# A helical minibinder for a Salinisphaera cytoplasmic protein

The surface this binder covers is built mostly from loops, with a helix along one side, and it mixes acidic side chains with hydrophobic ones. It belongs to a cytoplasmic protein from Salinisphaera, of which the sequence here may be a single domain. Every structure and binding effect described below is computed, not measured.

Target sequence: MSGHRPVRRAARRGPADIGLPTLHRLHAMTTHHREQILRSRVLGCFVCLIRFDVNAIDTWWDPDDHGIGQTATCPYCGLDTVIGDAMGVELTDDLLSALEDYLFWRIES

Starting binder, 85 residues: QSEELIERIIEIQARVRFGARIEEAGAAYERMAEGLKLLLSELSEEDLEEILDFLEEAVKTMSPRETSEAFKYLLIEALRRRRRQ

The predicted pose of the binder on its target:
């Protein structure tokens, strides 16, 4: 019973199915995720729809009690829209696009 | 026109992201400016105007973190209209 979602592309799935629970979890993990980001081999921005490695991260937000930023920001758009493969997902174009669509859907709801 | 709007948006985002250290950002600033220019070039002039108008007010009334959050949602909405339509 997912309602009509004009944001969804025609279903072309990557190596693994991308379900709503996974998208919800990934979105919840886009802040305070420094540990996962630093452990990742591949990072991606779901707004820019591009991938990069951890060496591209130059700015962190949401400092902890010791002043250490906990949320990575995208080096290309500056937003807290970065995820990494250590978060338990493969960073495909389909995943990044799906996460962008998911966030839009939440804005509309 | 669009280039002018895009450059103004980039300038605001740079102030939000780098704050007082914007003059020291160097390559990080240039990388963001190039990436954001490409991304914003996907948007119509109307979308760019809406985003710029919002950001100009947001920086006066919100923290940098709040401004960035609001910009994220505006940008995603605008990009989705272009990428899906």
């Amino acid at each position: 019973m997912s309602g009509h979602r004009p944001v969804r592309r025609a279903a072309r799935r990557g190596p693994a199915d991308i379900g709503l629970p996974t998208l919800h979890r990934l979105h919840a993990m886009t802040t305070h995720h420094r540990e996962q980001i630093l452990r990742s081999r591949v990072l991606g921005c779901f707004v820019c729809l591009i991938r990069f490695d951890v060496n591209a991260i130059d700015t962190w937000w949401d400092p902890d009690d010791h002043g250490i930023g906990q949320t990575a920001t995208c080096p290309y758009c500056g937003l807290d829209t970065v995820i990494g493969d250590a978060m338990g997902v493969e960073l495909t174009d389909d995943l990044l696009s799906a996460l962008e669509d998911y966030l839009f859907w939440r804005i509309e709801s | 026109q669009s280039e002018e709007l895009i450059e103004r948006i980039i300038e605001i985002q740079a102030r939000v992201r780098f704050g007082a250290r914007i003059e020291e950002a160097g390559a990080a600033y240039e990388r963001m400016a190039e990436g954001l220019k490409l991304l914003l070039s996907e948007l119509s002039e109307e979308d760019l105007e809406e985003i710029l108008d919002f950001l100009e007010e947001a920086v006066k009334t919100m923290s940098p973190r709040e401004t960035s959050e609001a910009f994220k949602y505006l940008l995603i909405e605008a990009l989705r209209r272009r990428r899906r339509q």

Each variant is made from the working design, the best so far, and compared with it. Replacements always refer to the binder.

## The binder's arginines and the target's acids

What happens to binding in the R83I variant? Binder R83, in helix 4, hydrogen-bonds to the backbone of target V47, rests on L49 and forms a salt bridge with E100. Binding likely stays put. The isoleucine gives up these contacts and touches target R9 instead, so the arginine's polar links seem dispensable. The working design keeps R83.

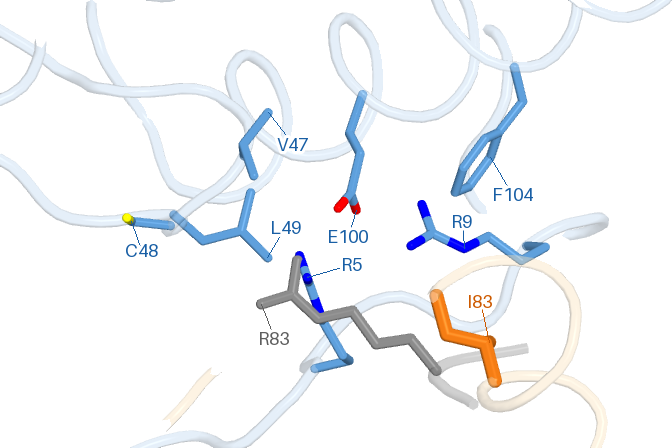
R83I near target R9, V47, L49 and E100, with the old side chain gray, the new one orange and the target's residues blue. Each close-up shows one of several predicted models, with close polar atoms joined by dashes; only those that persist from model to model count as bonds in the text.

Is binding diminished in the R31E/R65E variant? Binder R31, in helix 2, pairs with target D58, hydrogen-bonds to the A56 backbone and lies against P75 and Y76. Binder R65, in helix 4, leans on target W61 and pairs with D62 and D80. Yes, predicted binding falls sharply, and no reliable bound arrangement emerges. Acids facing acids probably repel, though the two replacements cannot be judged separately. Both are dropped.

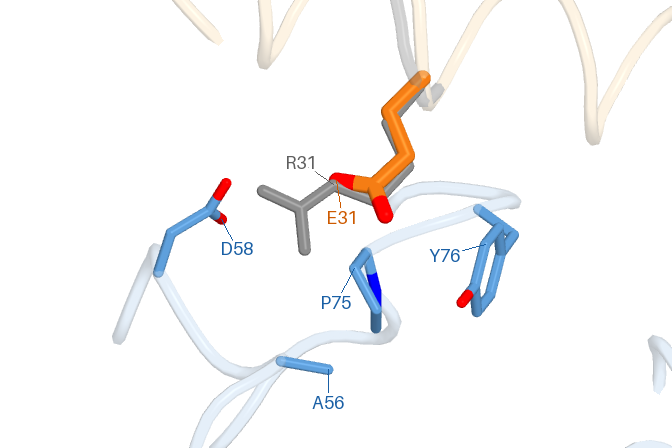
R31E with target A56, D58, P75 and Y76.

Suppose R65N alone were introduced, at the position that meets target W61, D62 and D80. What would happen to binding? It would probably weaken. Asparagine makes no lasting contact with the target, presumably because it is too short to cover the tryptophan and has no charge to offer the aspartates. R65 stays.

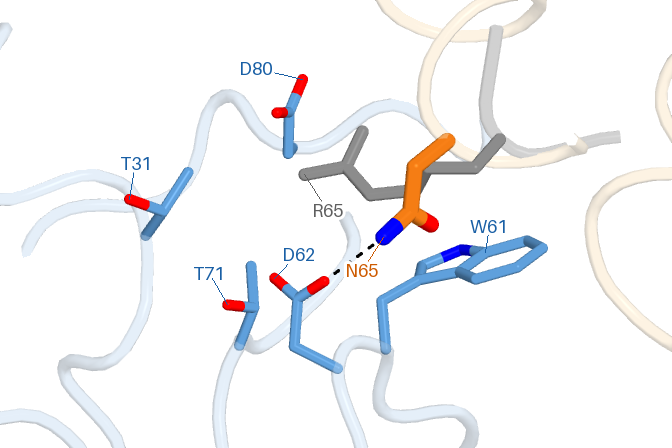
R65N with target W61, D62 and D80.

## The hydrophobic patch around target V47 and the interface edges

Does L39V raise binding? Binder L39, in helix 2, sits against target V47 and C48. It doesn't; predicted binding is flat. Valine reaches only C48, while binder F71 picks up target L79, which may offset the loss. The leucine is retained.

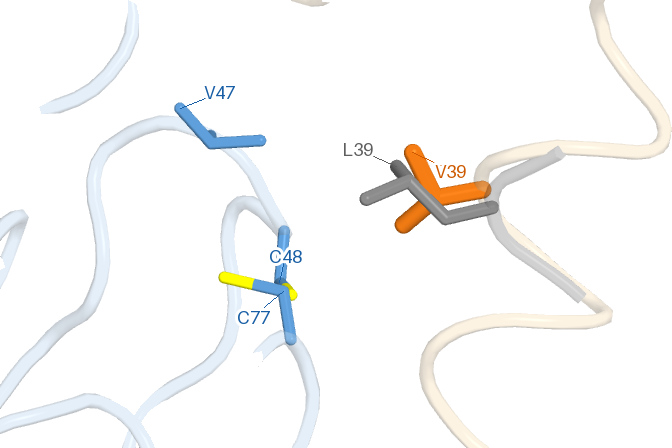
L39V with target V47, C48 and C77.

What happens to binding in the A28K/Y73R variant? Binder A28, in helix 2, touches target D58, and binder Y73, in helix 4, only grazes target L103. It likely changes little. The lysine lies against D58 without forming a salt bridge, and the arginine meets target I107. A positive charge near an acid does not guarantee a useful pairing, and neither replacement is kept.

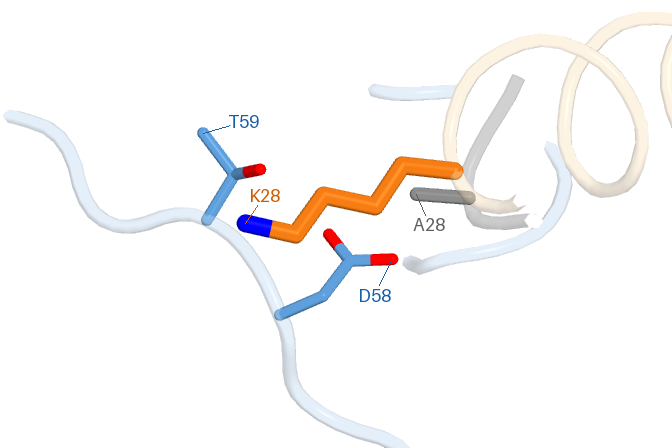
A28K with target D58 and T59.

Is binding diminished in the I76R variant? Binder I76, in helix 4, nestles among target V47, L103 and F104. Yes, it is predicted to be weaker. Arginine touches L103, F104 and I107 but leaves V47, and binder R31 loses its hydrogen bond to target A56. A charged group is probably a poor substitute for a compact hydrocarbon in this greasy patch, so I76 remains.

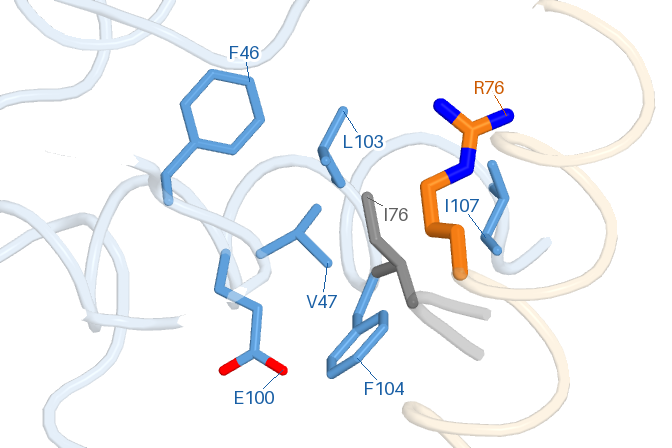
I76R with target V47, L103, F104 and I107.

Suppose L39F/R84K were introduced. What would happen to binding? Binder L39 contacts target V47 and C48, while R84, near the end of helix 4, forms a salt bridge with target D101. Binding would probably weaken. Phenylalanine trades V47 for target C77, lysine finds no stable partner, and binder F71 gains target L79. Since L39V also lets go of V47 without a predicted cost, the ring's bulk or the missing salt bridge is a likelier cause. Both replacements are discarded.

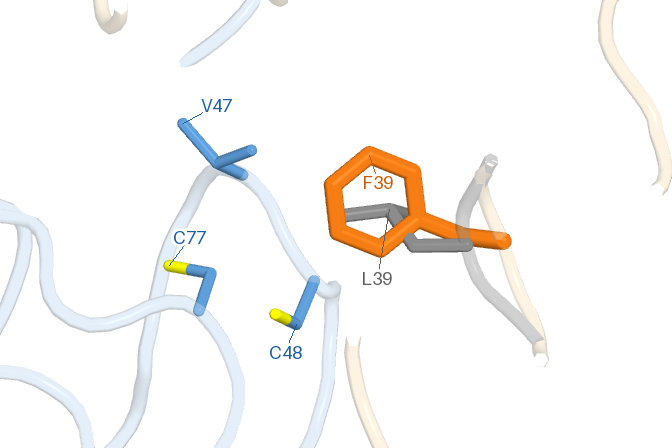
L39F with target V47, C48 and C77.

## The target loops between D58 and D80

Does R17V raise binding? Binder R17, in helix 1, pairs with target D58, lies against T59, P75 and G78, and hydrogen-bonds to T73 and the backbone of C74 and P75. It does, according to the prediction. Valine simply rests on target T59 and G78, but its neighbors rearrange. Binder R21, in a loop, takes over target D58 from both R17 and R31 and hydrogen-bonds to T59, while binder M32 forms a backbone-to-backbone hydrogen bond with target P75. The smaller side chain may let the surfaces settle together more comfortably. R17V enters the working design.

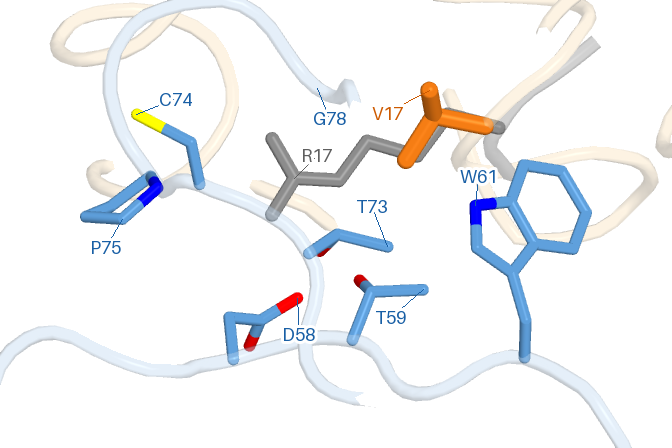
R17V with target D58, T59, T73, P75 and G78.

What happens to binding in the S68T variant? Binder S68, in helix 4, touches target W61. It likely holds steady. Threonine's extra methyl group comes with a new contact to target L79, but binder V16 loses W61, perhaps an even exchange. The replacement is not adopted.

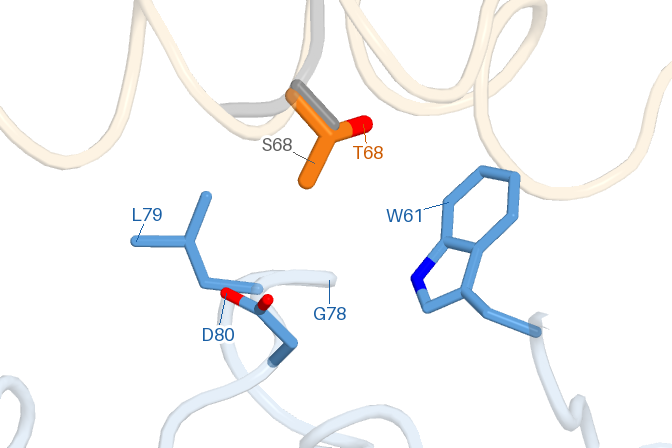
S68T with target W61, L79 and D80.

Is binding diminished in the E69D variant? Binder E69, in helix 4, holds its negative charge close to target D80. No, it is predicted to be undiminished. Aspartate sits near D80 too, so the shorter side chain presumably leaves any repulsion in place. Binder S68 slips off target W61 with no evident cost, and E69 stays.

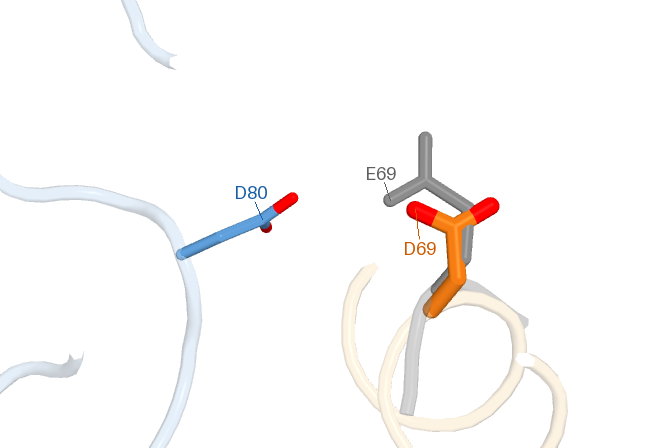
E69D with target D80.

Suppose Q13E/R65L were introduced. What would happen to binding? Binder Q13, in helix 1, hydrogen-bonds to the backbone of target C77, and binder R65 engages target W61, D62 and D80. It would probably weaken greatly. Neither new side chain holds on to the target, and the binder shifts. Its V17 leaves target T59 and G78 and lies with binder F18 on W61, while binder R31 regains target D58. Losing R65 plausibly explains part of the drop, as with R65N, but glutamate also lacks glutamine's hydrogen-bond donor. The pair is rejected.

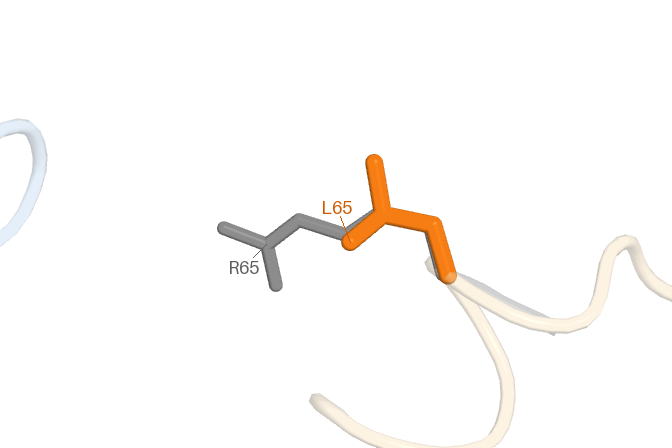
R65L, with the old binder laid onto the new pose and no target residue close enough to be drawn.

Does S68Q/R80W raise binding? Binder S68 lies beside target W61, and binder R80, further along helix 4, pairs with target D101 and touches F104. It does; binding is predicted to improve. Glutamine spans target W61, L79 and D80 and hydrogen-bonds to the D80 backbone. Tryptophan covers target E100, F104 and W105 and hydrogen-bonds to D101. Binder R84 forms a salt bridge with target D101, and binder Q13 gains the target G78 backbone, although binder V16 and P64 leave W61. Longer reach and a broad aromatic face could both help, and neither is tested alone. Both join the working design.

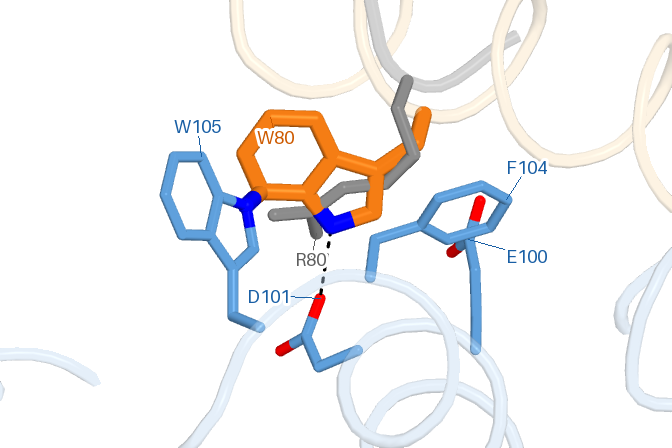
R80W with target E100, D101, F104 and W105.

What happens to binding in the Q68N/E77R variant? Binder Q68 contacts target W61, L79 and D80, while binder E77, in helix 4, just brushes target F104. It likely stays about level. Asparagine keeps W61 and L79 and hydrogen-bonds to the target G78 backbone, which binder Q13 releases. Arginine pairs with target E108, and binder V16 and P64 return to W61. These gains and losses may cancel, and the working design is unchanged.

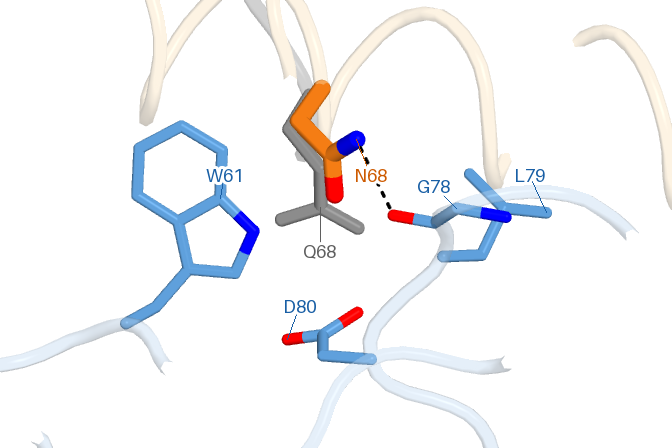
Q68N with target W61, G78, L79 and D80.

## The face around target P75 and the binder's margins

Is binding diminished in the E30D/R31I variant? In helix 2, binder E30 has no regular partner on the target, while R31 hydrogen-bonds to the target A56 backbone and lies on P75 and Y76. No, the prediction is about the same. Aspartate makes no steady contact either, and isoleucine keeps P75 and Y76, though the bonds from binder 31 to A56 and from binder M32 to P75 disappear. With R21 now serving target D58, nonpolar packing may be enough here. Neither replacement is carried forward.

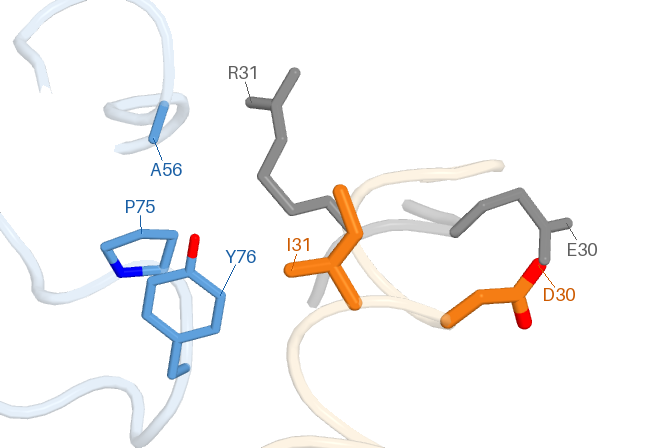
R31I and E30D with target A56, P75 and Y76.

Suppose R31Y/L79E were introduced. What would happen to binding? Binder R31 meets target A56, P75 and Y76, and the binder's own L79, in helix 4, lightly touches target V47 and E100. It would probably decline. Tyrosine only skims P75 and Y76, and glutamate puts a negative charge beside E100. Binder R83 gains target D101, but binder Q13, L39 and R65 each lose some contact. Poorer packing, repulsion or both could be responsible, and the variant is set aside.

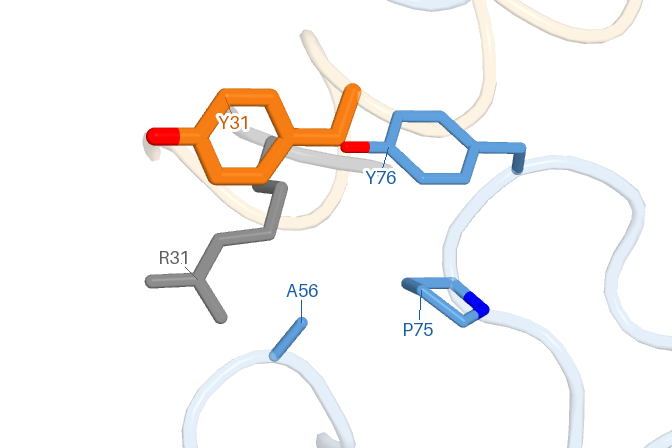
R31Y with target A56, P75 and Y76.

Does L38A raise binding? Binder L38, in helix 2, makes no consistent contact with the target. It doesn't; computed binding is essentially unchanged. Alanine makes none either, as expected of a position outside the interface. L38 is left as it is.

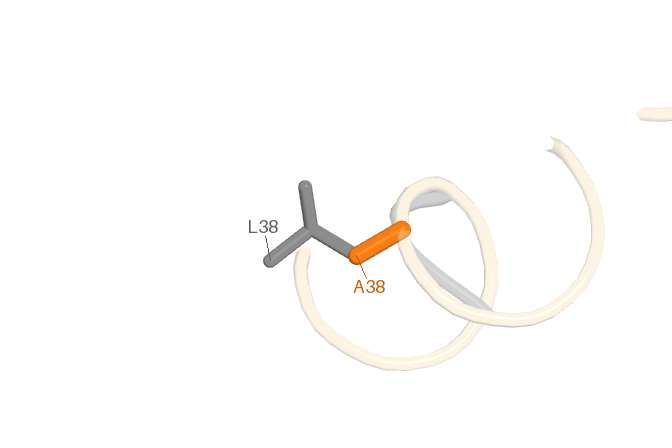
L38A, with no target residue close enough to be drawn.

What happens to binding in the Q13Y/V17H variant? Binder Q13 hydrogen-bonds to the backbone of target C77 and G78, and binder V17 rests on target T59, W61 and G78. It likely goes down. Tyrosine keeps G78 but not C77, while histidine hydrogen-bonds to T59 and the G78 backbone and touches target T73. Binder R31 reclaims target D58 from R21, binder M32 loses its bond to target P75, and binder L39 leaves target V47. Much of the rearrangement seen with R17V is undone, perhaps through crowding by either ring. Q13 and V17 stay.

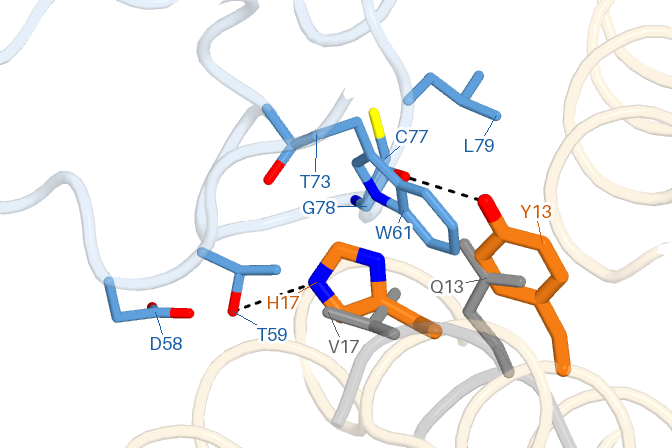
V17H and Q13Y with target D58, T59, T73, C77 and G78.

Is binding diminished in the E77A variant? Binder E77 makes only glancing contact with target F104. No, it is predicted to hold. Alanine settles against F104, but together with the E77R variant this suggests a tolerant edge position. The replacement is not kept.

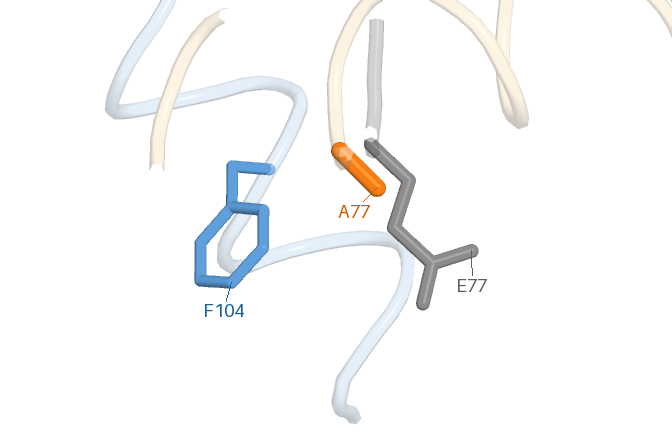
E77A with target F104.

## The whole interface

The best design overall carries R17V/S68Q/R80W. It is predicted to bind far better than the starting design, and its interface is modelled with confidence.

Final binder: QSEELIERIIEIQARVVFGARIEEAGAAYERMAEGLKLLLSELSEEDLEEILDFLEEAVKTMSPRETQEAFKYLLIEALWRRRRQ

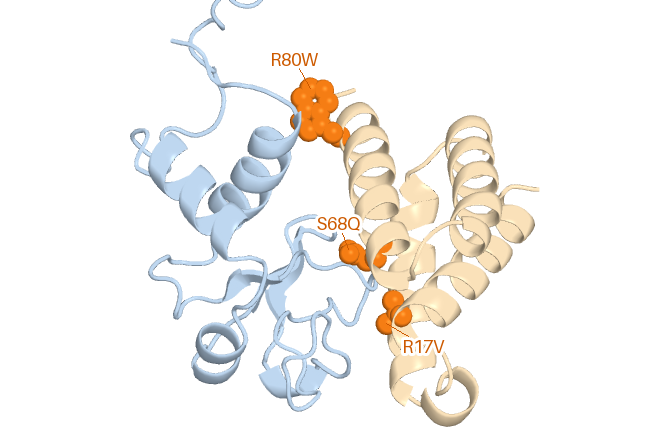
The whole final complex, with the target pale blue, the binder pale orange and the side chains that differ from the start as orange spheres.

The predictions favor arginine at binder 65, against target W61, D62 and D80, and a hydrophobic side chain such as isoleucine at binder 76, among target V47, L103 and F104. They favor a small valine at binder 17, with binder R21 pairing with target D58. Glutamine at binder 68 and tryptophan at 80 are favored as a pair, the first reaching the target's loop backbone and the second covering its F104 and W105. Every variant that replaces binder Q13 fares worse, though always with another change alongside.

Binder 31 appears to accept arginine or isoleucine against target P75 and Y76, and binder 39 leucine or valine. Binder M32, L36, K72 and L75 also line the interface but are untested, while binder 38, 77 and 83 tolerate the replacements tried. The predictions argue against removing R65, putting charge into the hydrophobic patch and, less certainly, adding acids beside the target's own acids or bulky rings at binder 13, 17, 31 and 39.